Student: The target is a START-like domain-containing protein: MKGSGRNERKVELEYQVNTSPGVLFKRLSTPSGLSEWFANDVNLAGNVFTFMWDGDSKKAELVDKKENKFVRFRWISDKNEAQHHFAFKVTRDELTGEVSLTVTEEINEEEDIDEVISLWNYQIGELKRLIGA

The starting binder is a nanobody, numbered sequentially like the target: QVQLQESGGGLVEAGGSLRLSCLGSGLSSSILVRGWFRQAPGKEREFVASIFTVDDSTNYADSVKGRFTISRDNAKNTVYLQMSSLKPEDTAVYYCAGRPPHIWAVWGQGTQVTVSS

Structure prediction before any mutation:
């Protein structure tokens, strides 16, 4: 079932992750953390992350961050693509202690929303296995 | 080093069929999607079809739906594009590609498909 992402140029996905916000946030916001699940390798120079997959790479600028709360990136492209953002948001229910991860990504007209959702579901599944959640 | 190799392109009459093959070698497990793109002279490269290697679900550009079928043979590390009911506007260089998340990172050299009227 497609949620709010149907016919929109943006996906927003929420996952329950059974871990502390700090453990989760390190995997979302640091080169070493992201290299464990998001990309094969990750380098950081200044505020620019370079994510590497199979001998090619894609760069993103860290544009906003609040420790243990969220991190927002902007894809950098030398093509005439819009400057699309993606973000991770960590929330904790103060009554139950349950931790949620919200993934947001802006997508271009040629990208299939269902495919993007499937890829995020796979990647977040790998993250949860990594951290035992 | 070339990790994807297309074959099967050629000249075909309108209404005909053609099957493209894309042999992969040395591909990492992070290649979750295999697909086809095409580029006609003077135009930007456009998406044609893709297959998600986890569950074999497929996606097609509207211009080819019902006429083209993507499939794969995991044992041979090969992806196919079966093209039917070909039209002159399908004339292009066809590229196969592999996608880890967020980027189409691996590309073949391309194979020419020419559809005569």
């Amino acid at each position: 079932m497609k949620g709010s992402g149907r016919n929109e140029r943006k996906v927003e996905l929420e996952y329950q992750v059974n871990t502390s916000p700090g453990v989760l946030f390190k995997r979302l916001s640091t080169p070493s953390g992201l290299s464990e699940w998001f990309a094969n390798d990750v380098n950081l120079a200044g505020n620019v992350f370079t994510f590497m997959w199979d001998g090619d790479s894609k760069k993103a600028e860290l544009v906003d961050k609040k420790e243990n709360k969220f991190v927002r990136f902007r894809w950098i492209s030398d093509k005439n693509e819009a400057q699309h953002h993606f973000a991770f948001k960590v929330t904790r229910d103060e009554l139950t202690g349950e931790v949620s991860l919200t993934v947001t990504e802006e997508i271009n007209e040629e990208e299939d929303i269902d495919e993007v959702i499937s890829l995020w579901n796979y990647q977040i599944g790998e993250l949860k296995r990594l951290i035992g959640a | 080093q070339v990790q994807l190799q297309e074959s099967g392109g050629g000249l075909v009459e309108a209404g005909g069929s053609l099957r493209l093959s894309c042999l992969g070698s040395g591909l990492s497990s992070s290649i979750l999607v295999r697909g086809w793109f095409r580029q006609a002279p003077g135009k930007e490269r456009e998406f044609v079809a893709s297959i998600f290697t986890v569950d074999d679900s497929t996606n097609y550009a509207d211009s080819v739906k019902g006429r083209f079928t993507i499939s794969r043979d995991n044992a041979k590390n090969t992806v196919y594009l079966q093209m039917s009911s070909l039209k002159p506007e399908d004339t292009a260089v066809y590229y196969c590609a592999g996608r880890p998340p967020h980027i189409w990172a691996v590309w073949g050299q391309g194979t020419q498909v020419t559809v005569s009227s």

Tutor: All structures and binding effects here are computed, not measured.

Student: Consider the binder mutations proline 101 to aspartate and valine 106 to arginine. Do they raise, lower, or preserve binding?

Tutor: They are predicted to lower it. In the parent's CDR3, Pro101 rests against target Gln123, while Val106 grazes target Asp54. Both mutations add charge, but the mutant has no reliable pose to show which matters.

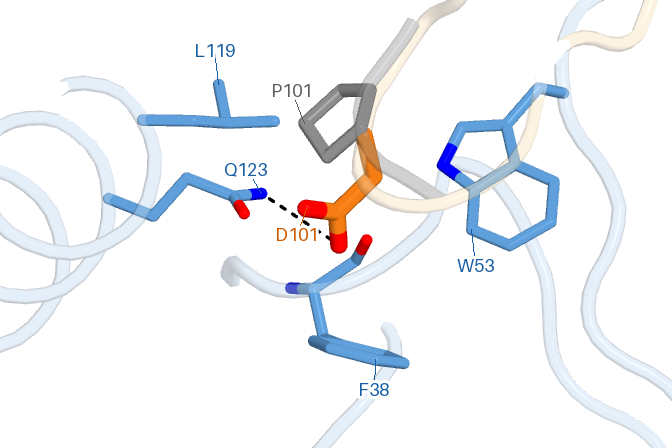
Proline 101 to aspartate, with the old side chain gray, the new one orange, and target Phe38, Trp53, Leu119 and Gln123 blue. In every panel, a dashed line is a polar contact in that particular model; only those that persist from model to model count as bonds in the text.

Student: Predict the consequence of isoleucine 31 to asparagine with arginine 99 to tyrosine for target engagement.

Tutor: Probably much weaker engagement. Ile31 only brushes target Asp54, but Arg99 forms salt bridges with target Glu111 and Glu115. The new contacts are uncertain, though losing that charge pairing is a plausible cause.

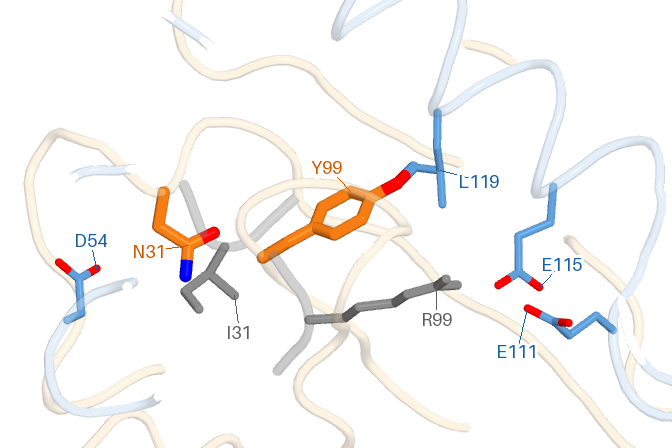
Arginine 99 to tyrosine and isoleucine 31 to asparagine, with target Asp54, Glu111, Glu115 and Leu119.

Student: If the binder carried isoleucine 31 to leucine and arginine 99 to serine, would binding get stronger?

Tutor: No, it is expected to weaken. No clear pose emerges, but leucine keeps position 31 hydrophobic, whereas short, neutral serine cannot replace arginine's salt bridges.

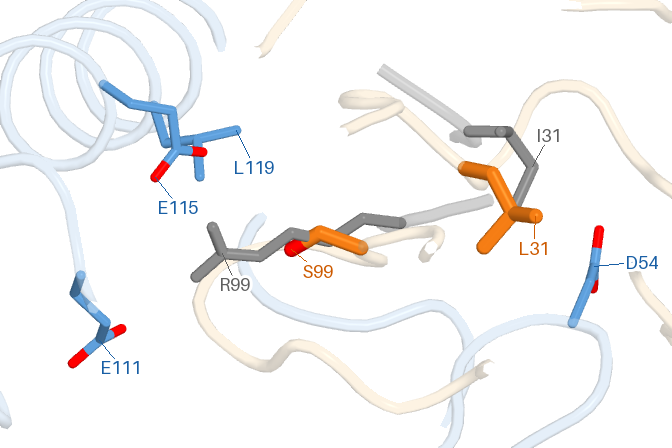
Arginine 99 to serine and isoleucine 31 to leucine, with target Asp54, Glu111, Glu115 and Leu119.

Student: How do phenylalanine 52 to isoleucine and asparagine 59 to threonine alter recognition?

Tutor: Predicted recognition worsens. In CDR2, Phe52 meets target Ser118 and Asn59 meets target Asp112. Isoleucine may cover the target helix less well than the ring, though the mutant cannot be placed with confidence.

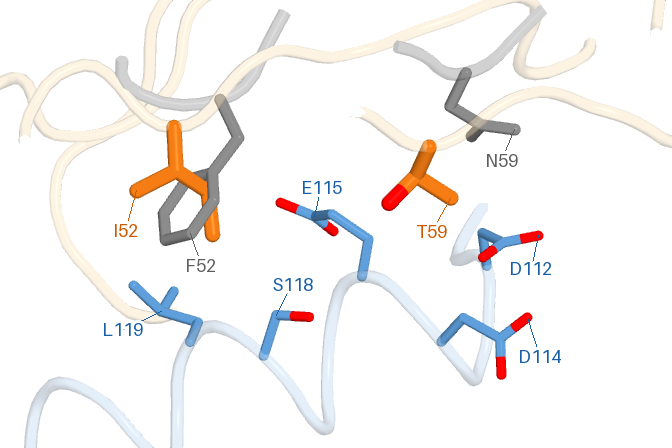
Phenylalanine 52 to isoleucine and asparagine 59 to threonine, with target Asp112, Glu115 and Ser118.

Student: Describe how a mutant with serine 28 to leucine and isoleucine 103 to leucine binds compared with the parent.

Tutor: More weakly, by prediction. Leucine's side chain cannot make Ser28's hydrogen bond to target Asp54, and reshaping Ile103 may disturb its fit against target Trp53 and Lys58. The new arrangement is unresolved.

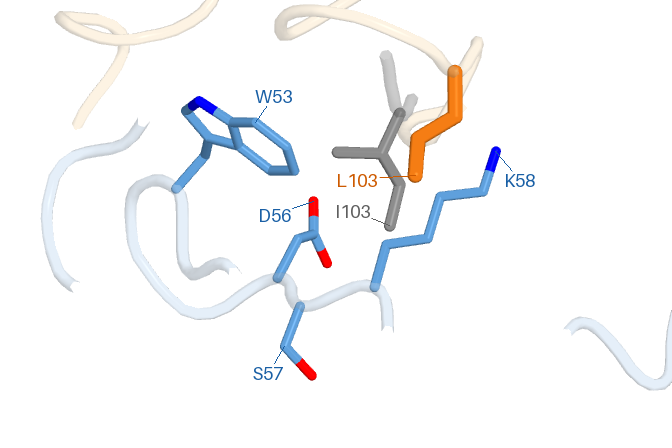
Isoleucine 103 to leucine, with target Trp53, Asp56, Ser57 and Lys58.

Student: Consider phenylalanine 52 to methionine with proline 101 to serine. Does binding rise, fall, or hold?

Tutor: Predicted binding falls. The binder gives up an aromatic ring beside target Ser118 and a rigid proline beside target Gln123. Added flexibility could be the cost, but no dependable structure confirms it.

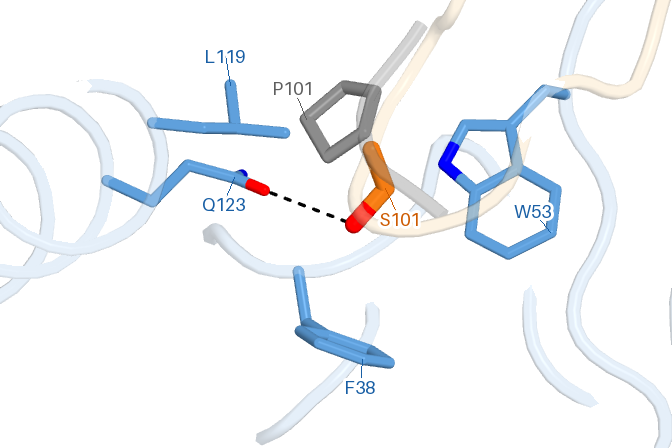
Proline 101 to serine, with target Phe38, Trp53, Leu119 and Gln123.

Student: Predict what leucine 32 to threonine and isoleucine 103 to serine do to engagement.

Tutor: Probably weaker engagement. Leu32 lies against target Leu119 and Tyr122, and Ile103 against target Trp53 and Lys58. Smaller, polar side chains presumably bury these surfaces less well, although their placement is uncertain.

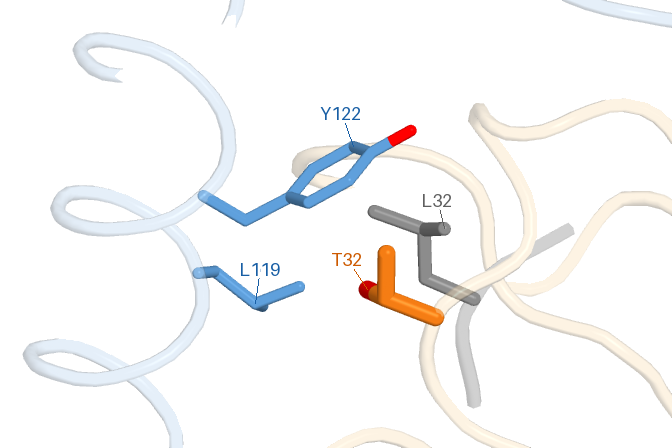
Leucine 32 to threonine, with target Leu119 and Tyr122.

Student: With serine 50 to glutamate and alanine 105 to valine, would binding get stronger?

Tutor: No, it is predicted to weaken greatly. Ser50 hydrogen-bonds to target Glu115, while Ala105 hardly reaches target Asp56. Repulsion between the new glutamate and Glu115 is a reasonable guess, without a trustworthy pose.

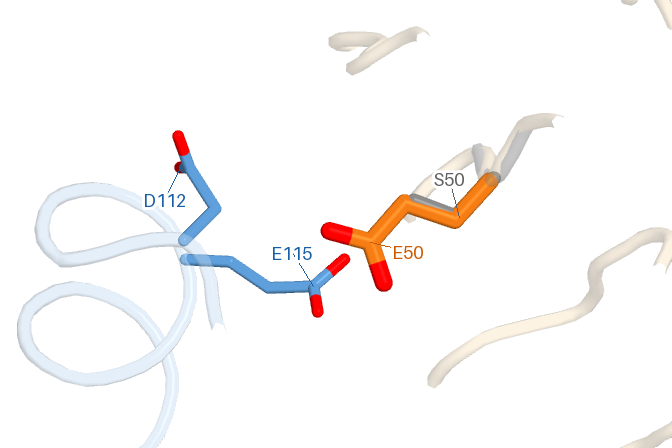
Serine 50 to glutamate, overlaid on the parent's pose, with target Asp112 and Glu115.

Student: How do isoleucine 31 to arginine and serine 50 to tyrosine change recognition?

Tutor: Computed recognition worsens. Arginine might suit nearby target Asp54, but tyrosine may be too bulky for Ser50's place beside target Glu115. The mutant's geometry is too uncertain to say.

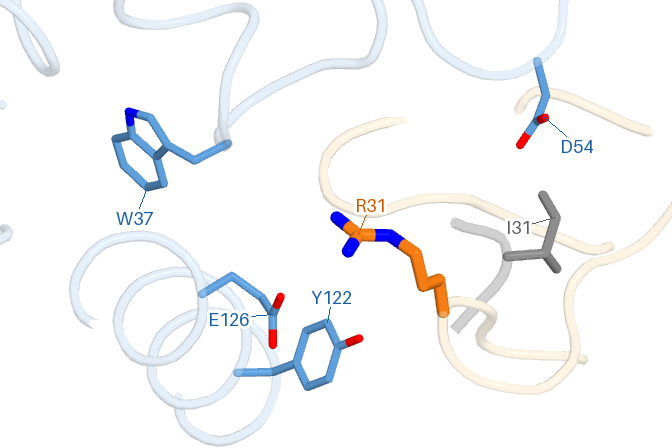
Isoleucine 31 to arginine, overlaid on the parent's pose, with target Trp37, Asp54, Tyr122 and Glu126.

Student: Describe binding with phenylalanine 52 to leucine and proline 101 to lysine.

Tutor: It is predicted to be far weaker than for the parent, still the starting design. No convincing pose appears. The rings facing target Ser118 and Gln123 are gone again, and lysine's charge may be unwelcome near the target's aromatic residues.

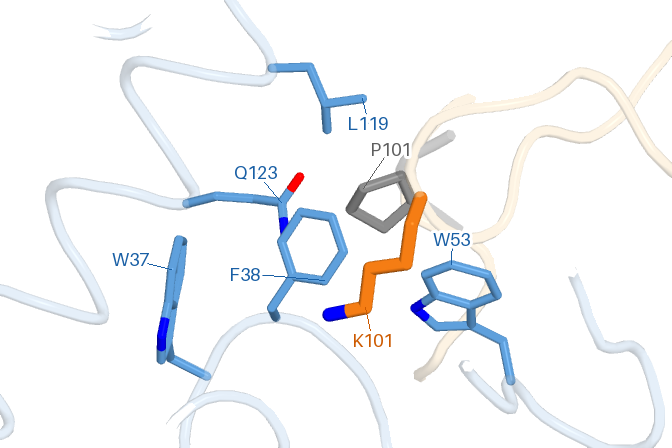
Proline 101 to lysine, with target Trp37, Phe38, Trp53 and Gln123.

Student: Consider serine 50 to asparagine with proline 100 to tyrosine. Do they raise, lower, or preserve binding?

Tutor: They raise predicted binding greatly, and this mutant becomes the parent. Asn50 keeps the hydrogen bond to target Glu115. Where Pro100 touched only target Trp53, Tyr100 also covers Asp54 and Asp56 and hydrogen-bonds to Asp54. Elsewhere, binder Ser30 gains a hydrogen bond to target Asn40, and binder Phe52 and Arg99 settle against Glu115. A ring bearing a hydroxyl seems well suited to this aromatic and acidic patch, though either mutation may contribute.

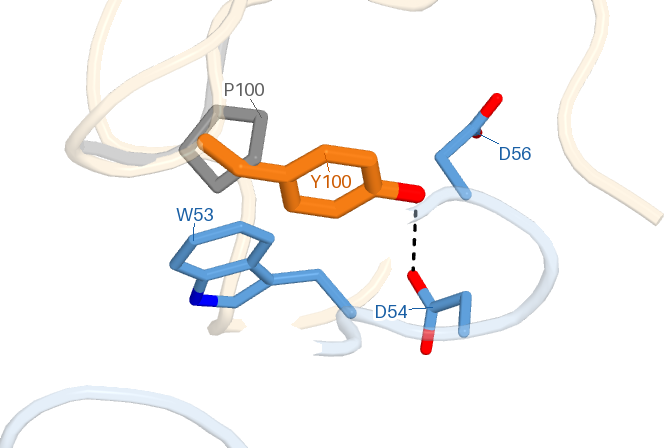
Proline 100 to tyrosine, with target Trp53, Asp54 and Asp56.

Student: Predict the consequence of valine 54 to proline and isoleucine 103 to phenylalanine.

Tutor: Probably stronger engagement, so both carry forward. Binder Pro54 touches target Tyr122 as valine did. Ile103 contacts only target Trp53 in the parent, whereas Phe103 also spans Asp56, Ser57 and Lys58, suggesting that a broad ring fits there. Binder Tyr100 adds a hydrogen bond to Asp56, and binder Phe52 trades packing against target Glu115 for Tyr122. The credit belongs to the pair.

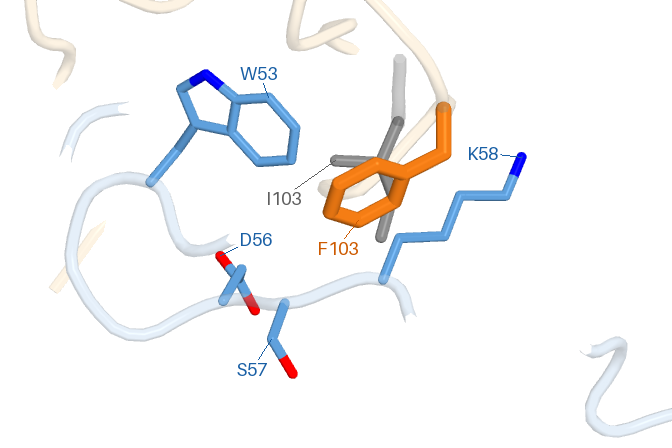
Isoleucine 103 to phenylalanine, with target Trp53, Asp56, Ser57 and Lys58.

Student: If the binder carried proline 101 to glutamine and phenylalanine 103 to tyrosine, would binding strengthen?

Tutor: No, modelled binding weakens sharply. Gln101 keeps proline's contacts with target Trp53 and Gln123 and adds Phe38, but Tyr103 loses target Asp56 and Ser57. Between them, binder His102 loses its contact with Trp53 and its backbone hydrogen bond to target Lys58. The loop may no longer seat properly.

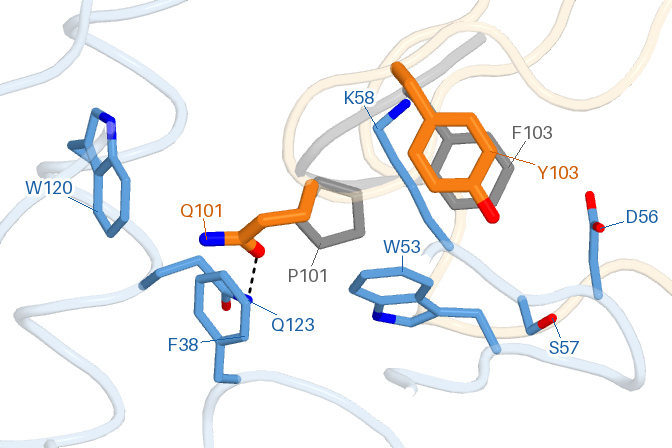
Proline 101 to glutamine and phenylalanine 103 to tyrosine, with target Phe38, Trp53, Lys58 and Gln123.

Student: How do leucine 32 to glutamine and tyrosine 100 to methionine alter recognition?

Tutor: Predicted recognition becomes much worse. Polar Gln32 leaves target Leu119 and Tyr122 and finds no lasting partner. Met100 retains only target Trp53, having no hydroxyl to bond with Asp54 and Asp56. Binder Asn50 also loses its hydrogen bond to target Glu115.

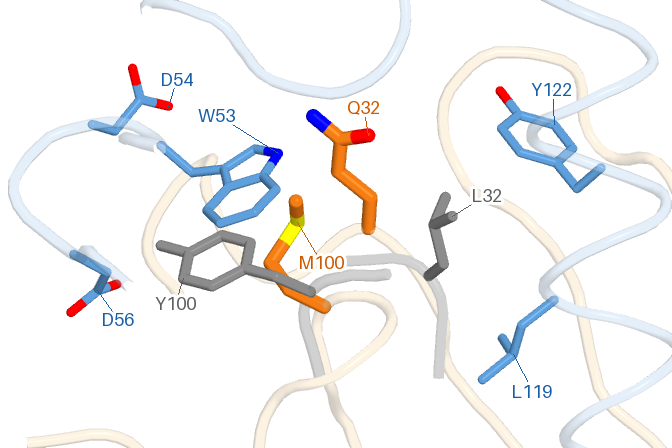
Tyrosine 100 to methionine and leucine 32 to glutamine, with target Trp53, Asp54, Asp56, Leu119 and Tyr122.

Student: Describe how serine 28 to threonine with asparagine 59 to isoleucine compares with the parent.

Tutor: It is predicted to bind more tightly, and both mutations are kept. Thr28 preserves the hydrogen bond to target Asp54 and adds packing there. Ile59 extends asparagine's contact with target Asp112 to Asp114 and Glu115. Neither adds charge, so a closer fit may explain the gain.

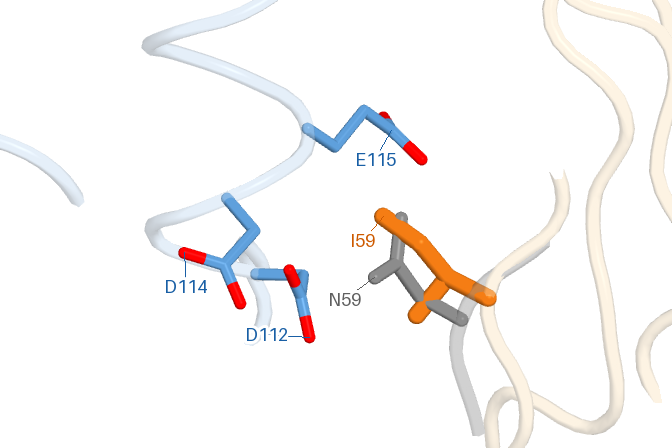
Asparagine 59 to isoleucine, with target Asp112, Asp114 and Glu115.

Student: Consider proline 54 to lysine with phenylalanine 103 to methionine. Does binding rise, fall, or hold?

Tutor: Computed binding falls. Binder Lys54 still meets target Tyr122, Met103 keeps phenylalanine's partners, and binder Ala105 even gains packing against target Asp56. The contacts do not explain this result.

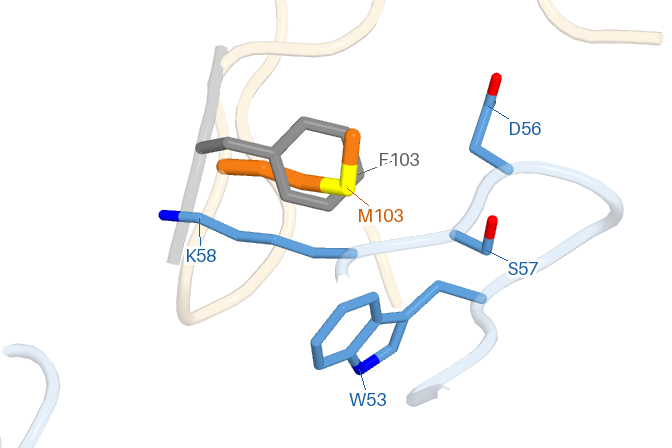
Phenylalanine 103 to methionine, with target Trp53, Asp56, Ser57 and Lys58.

Student: Predict the effect of leucine 32 to phenylalanine and arginine 99 to serine on engagement.

Tutor: Probably far weaker engagement. Phe32 still reaches target Leu119 and Tyr122, but Ser99 makes no stable contact, forfeiting the salt bridges to target Glu111 and Glu115. Binder Val33 slips off Leu119, and Tyr100 loses its hydrogen bond to target Asp54. The missing arginine is the likelier cause, though it never changes alone.

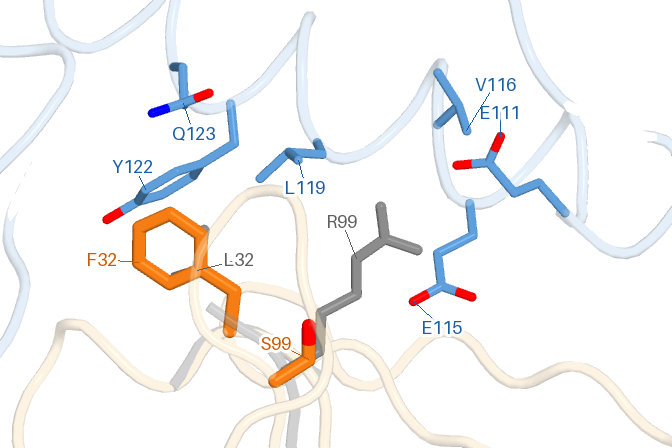
Leucine 32 to phenylalanine and arginine 99 to serine, with target Glu111, Glu115, Leu119 and Tyr122.

Student: With leucine 32 to phenylalanine and tyrosine 100 to glutamate, would binding get stronger?

Tutor: No, it is expected to weaken greatly. Glutamate puts a negative charge where tyrosine bonded to target Asp54 and Asp56, suggesting repulsion. There is no reliable pose, however, and Phe32 may share the blame.

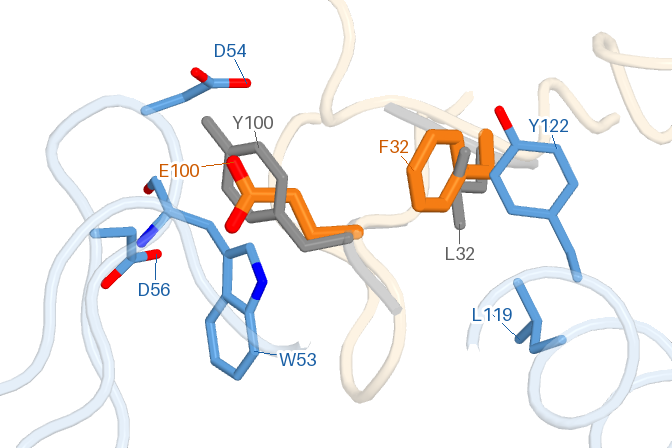
Tyrosine 100 to glutamate and leucine 32 to phenylalanine, with target Trp53, Asp54, Asp56, Leu119 and Tyr122.

Student: Which design comes out best?

Tutor: The one carrying Thr28, Asn50, Pro54, Ile59, Tyr100 and Phe103. Its interface is modelled confidently, and its predicted binding is far better than the starting design's: QVQLQESGGGLVEAGGSLRLSCLGSGLTSSILVRGWFRQAPGKEREFVANIFTPDDSTIYADSVKGRFTISRDNAKNTVYLQMSSLKPEDTAVYYCAGRYPHFWAVWGQGTQVTVSS

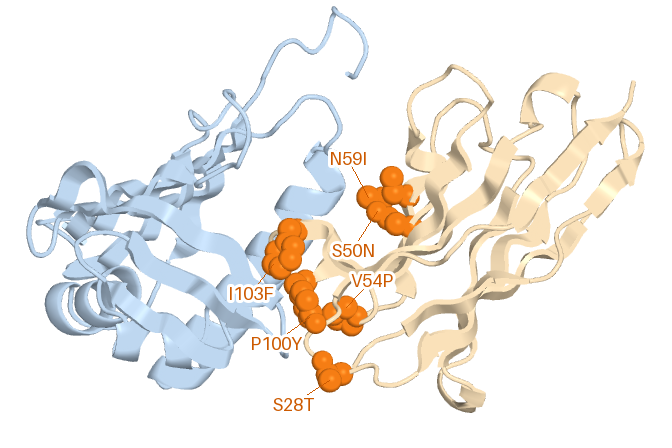
The final complex, with the target pale blue, the binder pale orange and the mutated side chains as orange spheres.

Student: So what does this target want from a binder?

Tutor: The predictions favor a CDR3 with positive Arg99 facing target Glu111 and Glu115, and aromatic Tyr100 and Phe103 against target Trp53, with the tyrosine bonding to Asp54 and Asp56. They also favor rigid Pro101 beside His102, which is never mutated but nestles among target Phe38, Trp53, Trp75 and Trp120.

Elsewhere, they favor nonpolar Leu32, Phe52, Pro54 and Ile59 along the target helix from Asp114 to Tyr122, and compact hydrogen-bonding side chains at binder positions 28 and 50. They argue against acidic residues at 50 or 100, polar ones at 32 or 103, and replacing Arg99, Pro101 or Phe52. Because the mutations come in pairs, each single-position preference remains an inference.